# Designing an antibody Fv against a DUF3349 protein

The target is a DUF3349 domain-containing protein from Nostocales.

Target sequence, whose residues carry no prefix: MTTEGTPVNIPQTALAALVDVFVQKGHPPQYAEAMATSIIFQTDLDLRNAQIANLLGWLKQEHNDIYPSALDVVGKTSEEFERRVQEG

Starting Fv, numbered sequentially along its heavy (H:) and light (L:) chains: VH: EVQLVESGAEVKKPGSSVKVSCKASGDIFSAFTTSWVRQAPGQGLEWMGGITLLIGLINYAQKFQGRVTITADESTSTAYMELSSLRSEDTAVYYCARDFYPPPPSRIYAHGMDVWGQGTTVTVSS VL: QSALTQPASVSGSLGQSVTISCTGSSSDDGIFLGFSWYQQHPGKAPNLMIYDTNRASGVSNRFSGSKSGNTASLTISGLQAEDEADYYCSSKLLDNMRVFGGGTKLTVL

Co-folded model of the target and the binder:
Amino acid sequence: MTTEGTPVNIPQTALAALVDVFVQKGHPPQYAEAMATSIIFQTDLDLRNAQIANLLGWLKQEHNDIYPSALDVVGKTSEEFERRVQEG
Amino acid sequence: EVQLVESGAEVKKPGSSVKVSCKASGDIFSAFTTSWVRQAPGQGLEWMGGITLLIGLINYAQKFQGRVTITADESTSTAYMELSSLRSEDTAVYYCARDFYPPPPSRIYAHGMDVWGQGTTVTVSS
Amino acid sequence: QSALTQPASVSGSLGQSVTISCTGSSSDDGIFLGFSWYQQHPGKAPNLMIYDTNRASGVSNRFSGSKSGNTASLTISGLQAEDEADYYCSSKLLDNMRVFGGGTKLTVL
């Protein structure tokens, strides 16, 4: 595990800036808002998953006796979250 | 309509460095992850790392950590991959690829490298 | 080797169907956040065919993807000569790393 990003917060105003970029590229405003929202959603999940991965790495190193159970819980929780998002 | 155009082929000596560029056109460069994938002759695809400029996120595969540097320039919509301390086994085709987000109104957590550069051949020989 | 395991080769006759498997290892930090499939003809860049279970834009409906647990499958029906290529699966891990399977050479008989 070699990911070493500085934790990044995506501020709420990033949505507005991203919408402006899509509009400047020629997209209709309604489409630009939808695409920007999708990008923010995916990016927010990436950042949260990286934090969970760091926690799991610590558990593997410091509390290996519970690491397999934690990994299983995270895996099941991730699958359930994706299902709920798709169902809306 | 989105295209990725890479810099030209390079011949390098062992111990030197190579910097490959990847210029994006069409859609929004900074919002997508630009990944670098290489393929040695007769071998499979190997992910090296990627950058999402909008959020400053850079990831490197462990195999290349310490030798690879990935950067990007939003003003020119260009990503760069620099590989240092070259060896003969670094002889490969180096691809950049856009790791896309699903089109709206989707909220699925799915990724795929939907646009690829044409590839840059780097030959490392003494 | 790779966290994703594919068969080295598969074959099928014209007009038949083949399925290529891709299985994620459970022996490491193996939380795979989706799978994608790529076709590569000799001398060309890879081409995205399937992301998760969806076809990429412009891809024939002869290609379909499915997933069960940590195993993704690519099925190609109505095999044609141009389907002869190398096929790679890929996945995104929880820590935002990407990984490719070793590739599968499809031979159309």

All structures and binding effects here are computed, not measured.

## H:Y101M/H:P104G/L:M97D

H:Y101 rests against I39 and Q42, H:P104 meets A34, and L:M97 has no stable partner. What happens when they become methionine, glycine and aspartate?

Predicted binding is about the same, so the starting design remains the parent. Both new heavy-chain residues only graze the target, and nearby hydrogen bonds disappear. New packing between H:I108 and F41 may compensate.

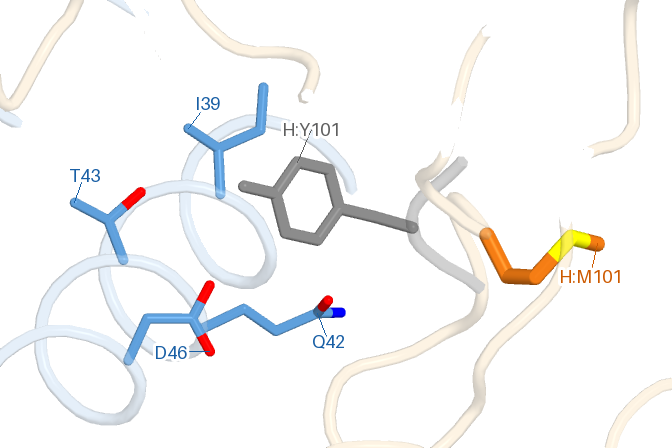
H:Y101M near I39 and Q42, with the old side chain gray, the new one orange and target residues blue. Here and below, any dashes link polar atoms that lie close in one sampled model; the text goes by what most predictions agree on, which may be fewer bonds.

## H:I28V

Does trimming H:I28, which lies against V21 and F22, to valine matter?

The change is predicted to leave binding essentially unchanged and is not kept. Valine holds the same hydrophobic partners and adds K25, suggesting that the extra carbon is dispensable.

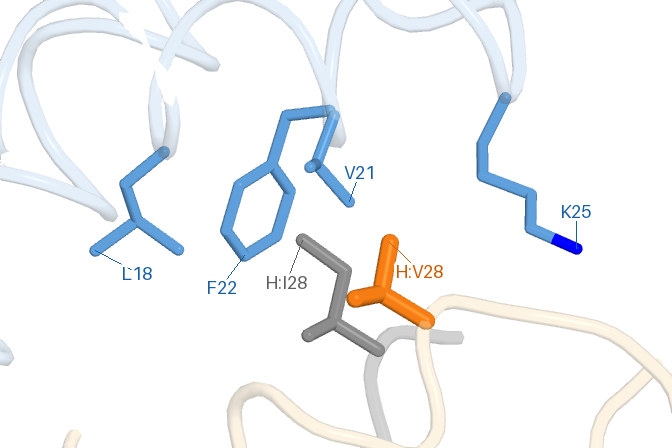
H:I28V beside V21, F22 and K25.

## H:L54W/H:P102H/L:K92H

H:L54 has no regular contact, the H:P102 backbone hydrogen-bonds to S38, and L:K92 forms a salt bridge with D46. How do a tryptophan and two histidines fare?

They are predicted to impair binding. Tryptophan reaches L18 and the S38 bond survives, but the salt bridge is gone, one plausible cause.

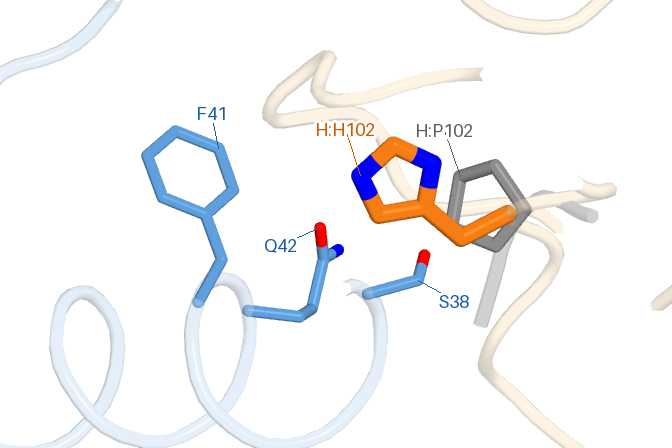
H:P102H near S38, F41 and Q42.

## H:I108G/L:D95W/L:M97H

H:I108 touches Q86 and bonds to Q42 through its backbone, while L:D95 brushes A53 and L:M97 lacks a partner. What if they become glycine, tryptophan and histidine?

This variant is predicted to impair binding. It yields no reliable model of the complex, so contacts cannot explain the loss.

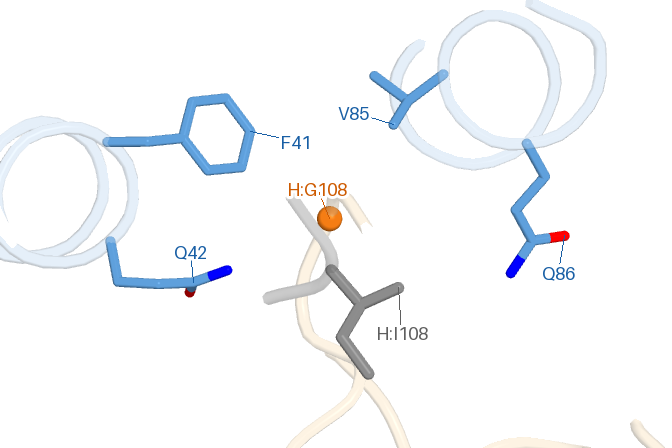
H:I108G near Q42 and Q86.

## H:G26R/H:D27Y/H:N59D

H:G26 skims K25, H:D27 skims F22, K25 and H27, and H:N59 makes no lasting contact. What do arginine, tyrosine and aspartate do here?

Together they are predicted to impair binding severely. The Fv cannot be placed with confidence, leaving the cause open.

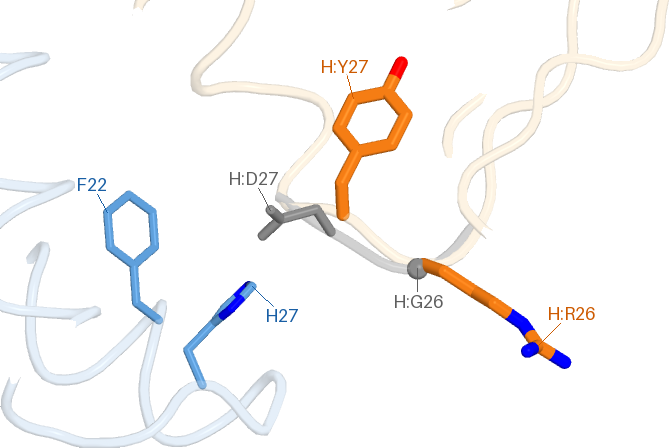
H:G26R/H:D27Y near target F22 and H27.

## H:L54K/H:I108T/L:L94V

This variant puts lysine at the unengaged H:L54, threonine at H:I108 beside Q42 and Q86, and valine at L:L94, which nestles against N49, I52 and A53. What follows?

The combination is predicted to impair binding sharply, with no dependable structure. A shorter or more polar side chain could cost hydrophobic packing, but no change is isolated.

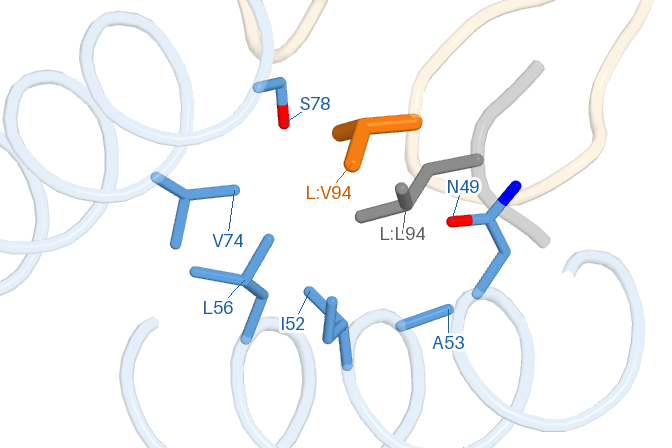
L:L94V near N49, I52 and A53.

## L:D29E/L:L94G

L:D29 forms a salt bridge with K60 and a hydrogen bond with Y67. What if it lengthens to glutamate while glycine replaces L:L94 against N49, I52 and A53?

The pair is predicted to impair binding greatly, and its placement is uncertain. Both variants that shorten L:L94 fare badly, hinting that its bulk matters, though both carry other changes.

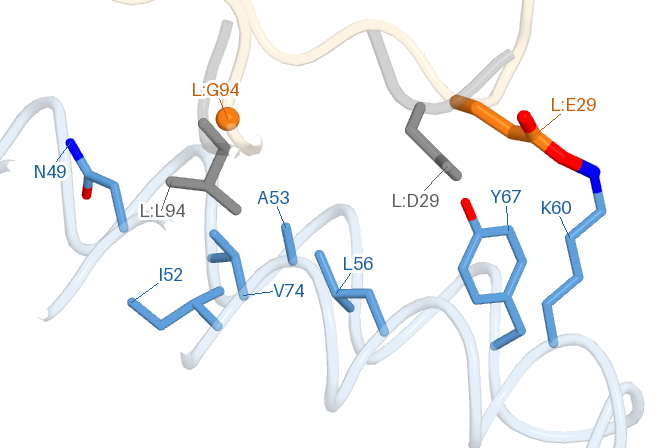
L:D29E/L:L94G with I52, A53, K60 and Y67.

## L:K92H

What does histidine alone do in place of L:K92, the salt-bridge partner of D46?

It is predicted to impair binding. Histidine hardly reaches D46, and H:Y109 loses its hydrogen bond to that residue. Being shorter and mostly neutral, histidine probably suits this acid less well, and a new bridge from H:R107 to E82 does not make up the difference.

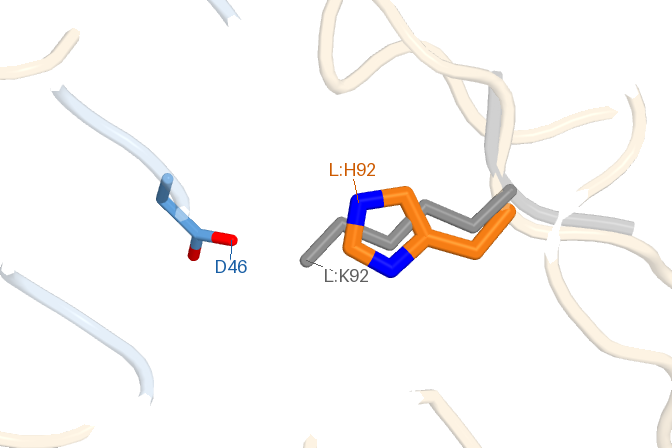
L:K92H beside D46.

## H:I28V/H:P104D

What if valine replaces H:I28, against V21 and F22, while aspartate replaces H:P104, against A34?

This pairing is predicted to improve binding and becomes the parent. Valine again adds K25, while aspartate only brushes A34 and S38. Nearby, H:P105 gains T37 and H:I108 gains F41, although packing on I39 is lost. Since valine alone was neutral, aspartate is the likelier contributor, perhaps by letting CDR-H3 settle differently.

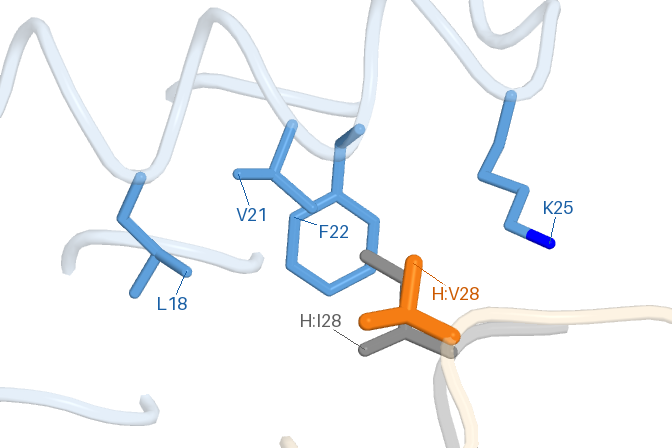
H:I28V with V21, F22 and K25.

## H:V28I/H:D104G/L:D29Y

In the new parent, H:V28 meets V21, F22 and K25, H:D104 grazes A34 and S38, and L:D29 leans on L71. How do isoleucine, glycine and tyrosine compare?

They are predicted to impair binding. Isoleucine drops K25, glycine only skims S38, tyrosine finds no stable partner, and H:P105 leaves T37. Losing either aspartate could be responsible.

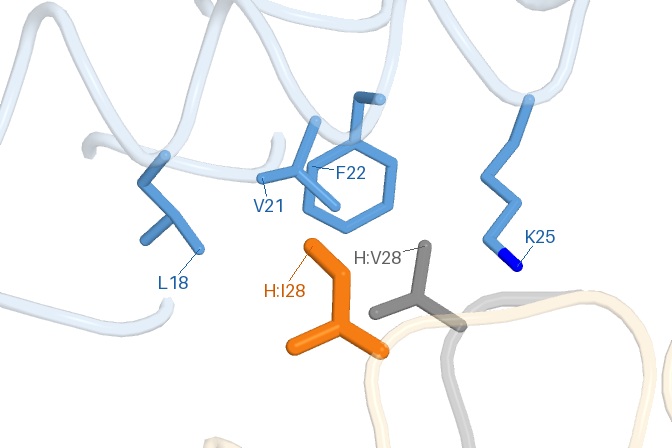
H:V28I near V21, F22 and K25.

## H:D27Q

H:D27 now hydrogen-bonds to the target's H27. What is the effect of glutamine?

The swap is predicted to impair binding. Glutamine loses that bond and merely brushes K25, suggesting that the histidine prefers a short, acidic partner.

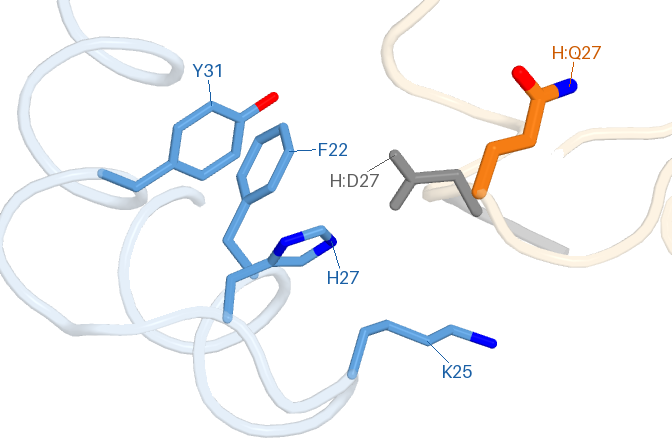
H:D27Q near target K25 and H27.

## H:I108G

H:I108 sits among F41, L45, F81 and E82. What happens without its side chain?

Glycine is predicted to impair binding. Its backbone bonds to Q42, but it cannot fill this largely hydrophobic patch, which probably explains the loss.

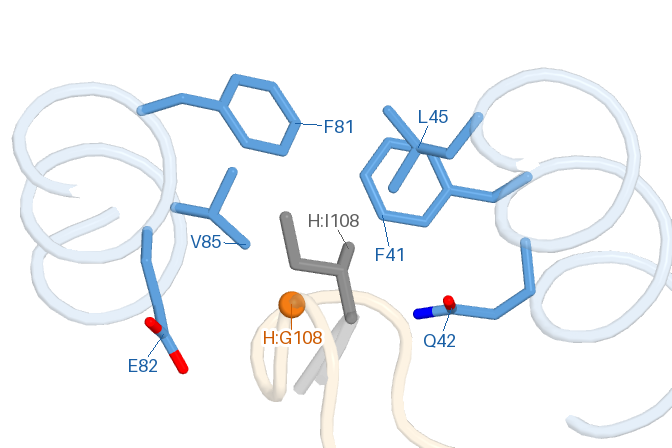
H:I108G among F41, L45, F81 and E82.

## H:D27Y

How does tyrosine do in place of H:D27, the hydrogen-bond partner of target H27?

It too is predicted to impair binding. The ring makes no persistent contact. Like glutamine, it forfeits the bond, strengthening the case for aspartate.

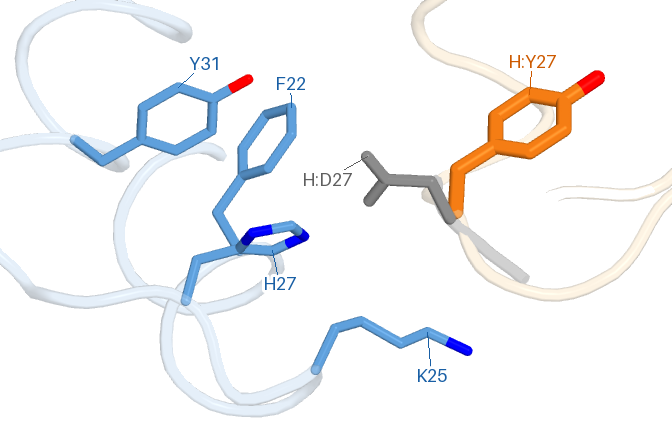
H:D27Y near target F22, H27 and Y31.

## H:P103Y

H:P103 tucks against Y31, A34 and M35. What does the larger ring of tyrosine bring?

The change is predicted to impair binding. Tyrosine only grazes A34 and S38, and CDR-H1 loses contacts, including the H:D27 bond. Compact, rigid proline likely both fits this helix surface and shapes the loop.

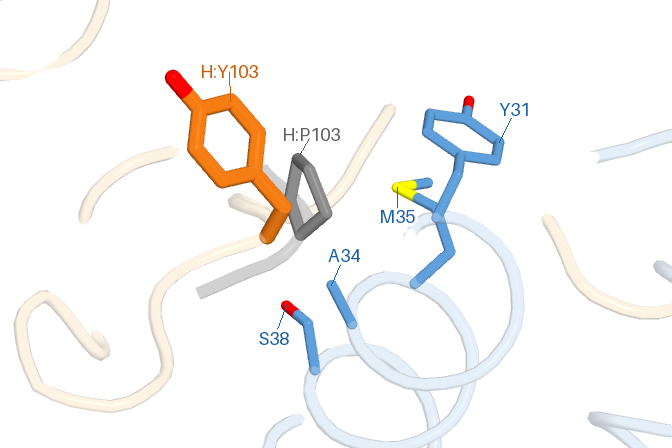
H:P103Y beside Y31, A34 and M35.

## H:Y101F

H:Y101 lies against Q42 and hydrogen-bonds to D46. What comes of removing its hydroxyl?

Phenylalanine is predicted to improve binding, and this variant becomes the parent. The D46 bond goes, but the ring now contacts S38, I39 and Q42, while H:A31 gains I39, H:I55 gains L47 and H:F100 gains M35. This packing may outweigh the lost bond and some lost contact with F22 and K25.

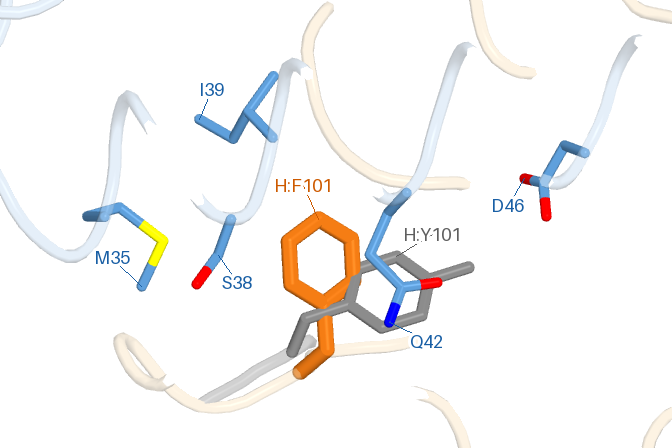
H:Y101F with S38, I39, Q42 and D46.

## H:F100W/H:I108V/L:G30L

H:F100 touches M35, H:I108 contacts F41, L45, F81 and E82 and bonds to Q42, and L:G30 has no regular partner. What do tryptophan, valine and leucine do?

The trio is predicted to improve binding and is kept. Valine trades L45 for V85 and retains the backbone bond, tryptophan only skims M35, and leucine stays unengaged. H:F101 gains M35 and H:Y109 gains S78, so the benefit may be indirect, and no single change can claim it.

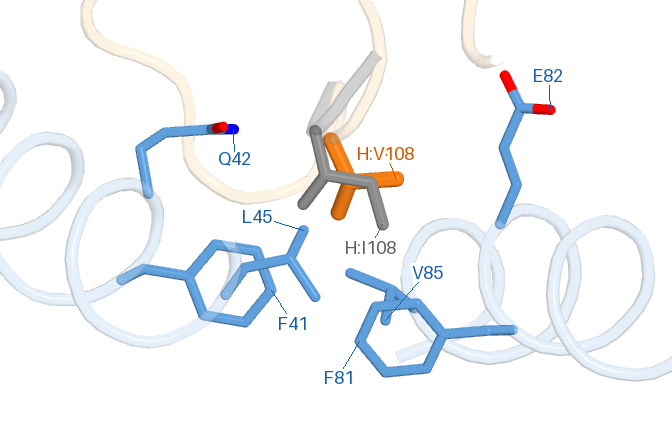
H:I108V among F41, F81, E82 and V85.

## The final design

The best design carries H:I28V/H:F100W/H:Y101F/H:P104D/H:I108V/L:G30L, which together are predicted to improve binding greatly over the start.

Final sequence: VH: EVQLVESGAEVKKPGSSVKVSCKASGDVFSAFTTSWVRQAPGQGLEWMGGITLLIGLINYAQKFQGRVTITADESTSTAYMELSSLRSEDTAVYYCARDWFPPDPSRVYAHGMDVWGQGTTVTVSS VL: QSALTQPASVSGSLGQSVTISCTGSSSDDLIFLGFSWYQQHPGKAPNLMIYDTNRASGVSNRFSGSKSGNTASLTISGLQAEDEADYYCSSKLLDNMRVFGGGTKLTVL

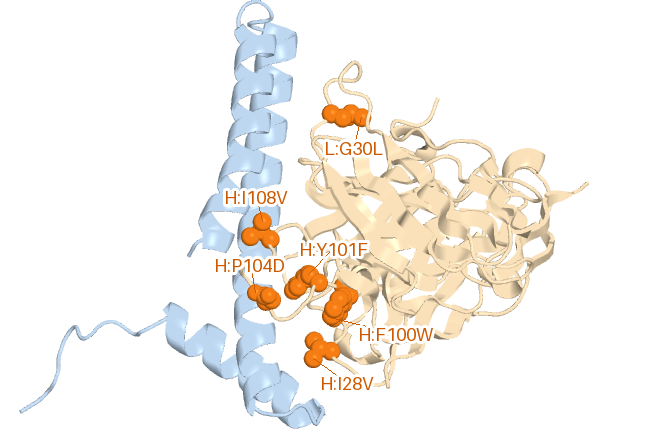
The final complex, with the target pale blue, the binder pale orange and side chains that differ from the start as orange spheres.

## What this target wants

The predictions favor a CDR-H3 that fits nonpolar side chains against the target's helices: phenylalanine at H:101 by M35, I39 and Q42, proline at H:103 by Y31 and A34, and valine or isoleucine at H:108 by F41 and F81. Aspartate appears useful at H:104, while H:28 accepts either valine or isoleucine against F22.

Around that core, they favor aspartate at H:27 for target H27 and lysine at L:92 for D46. Leucine at L:94 by I52 and aspartate at L:29 by K60 also look worth keeping, though that evidence comes only from combined changes.

The models argue against stripping the side chain from H:108, putting a bulky tyrosine at H:103, or breaking the polar pairings at H:27 and L:92.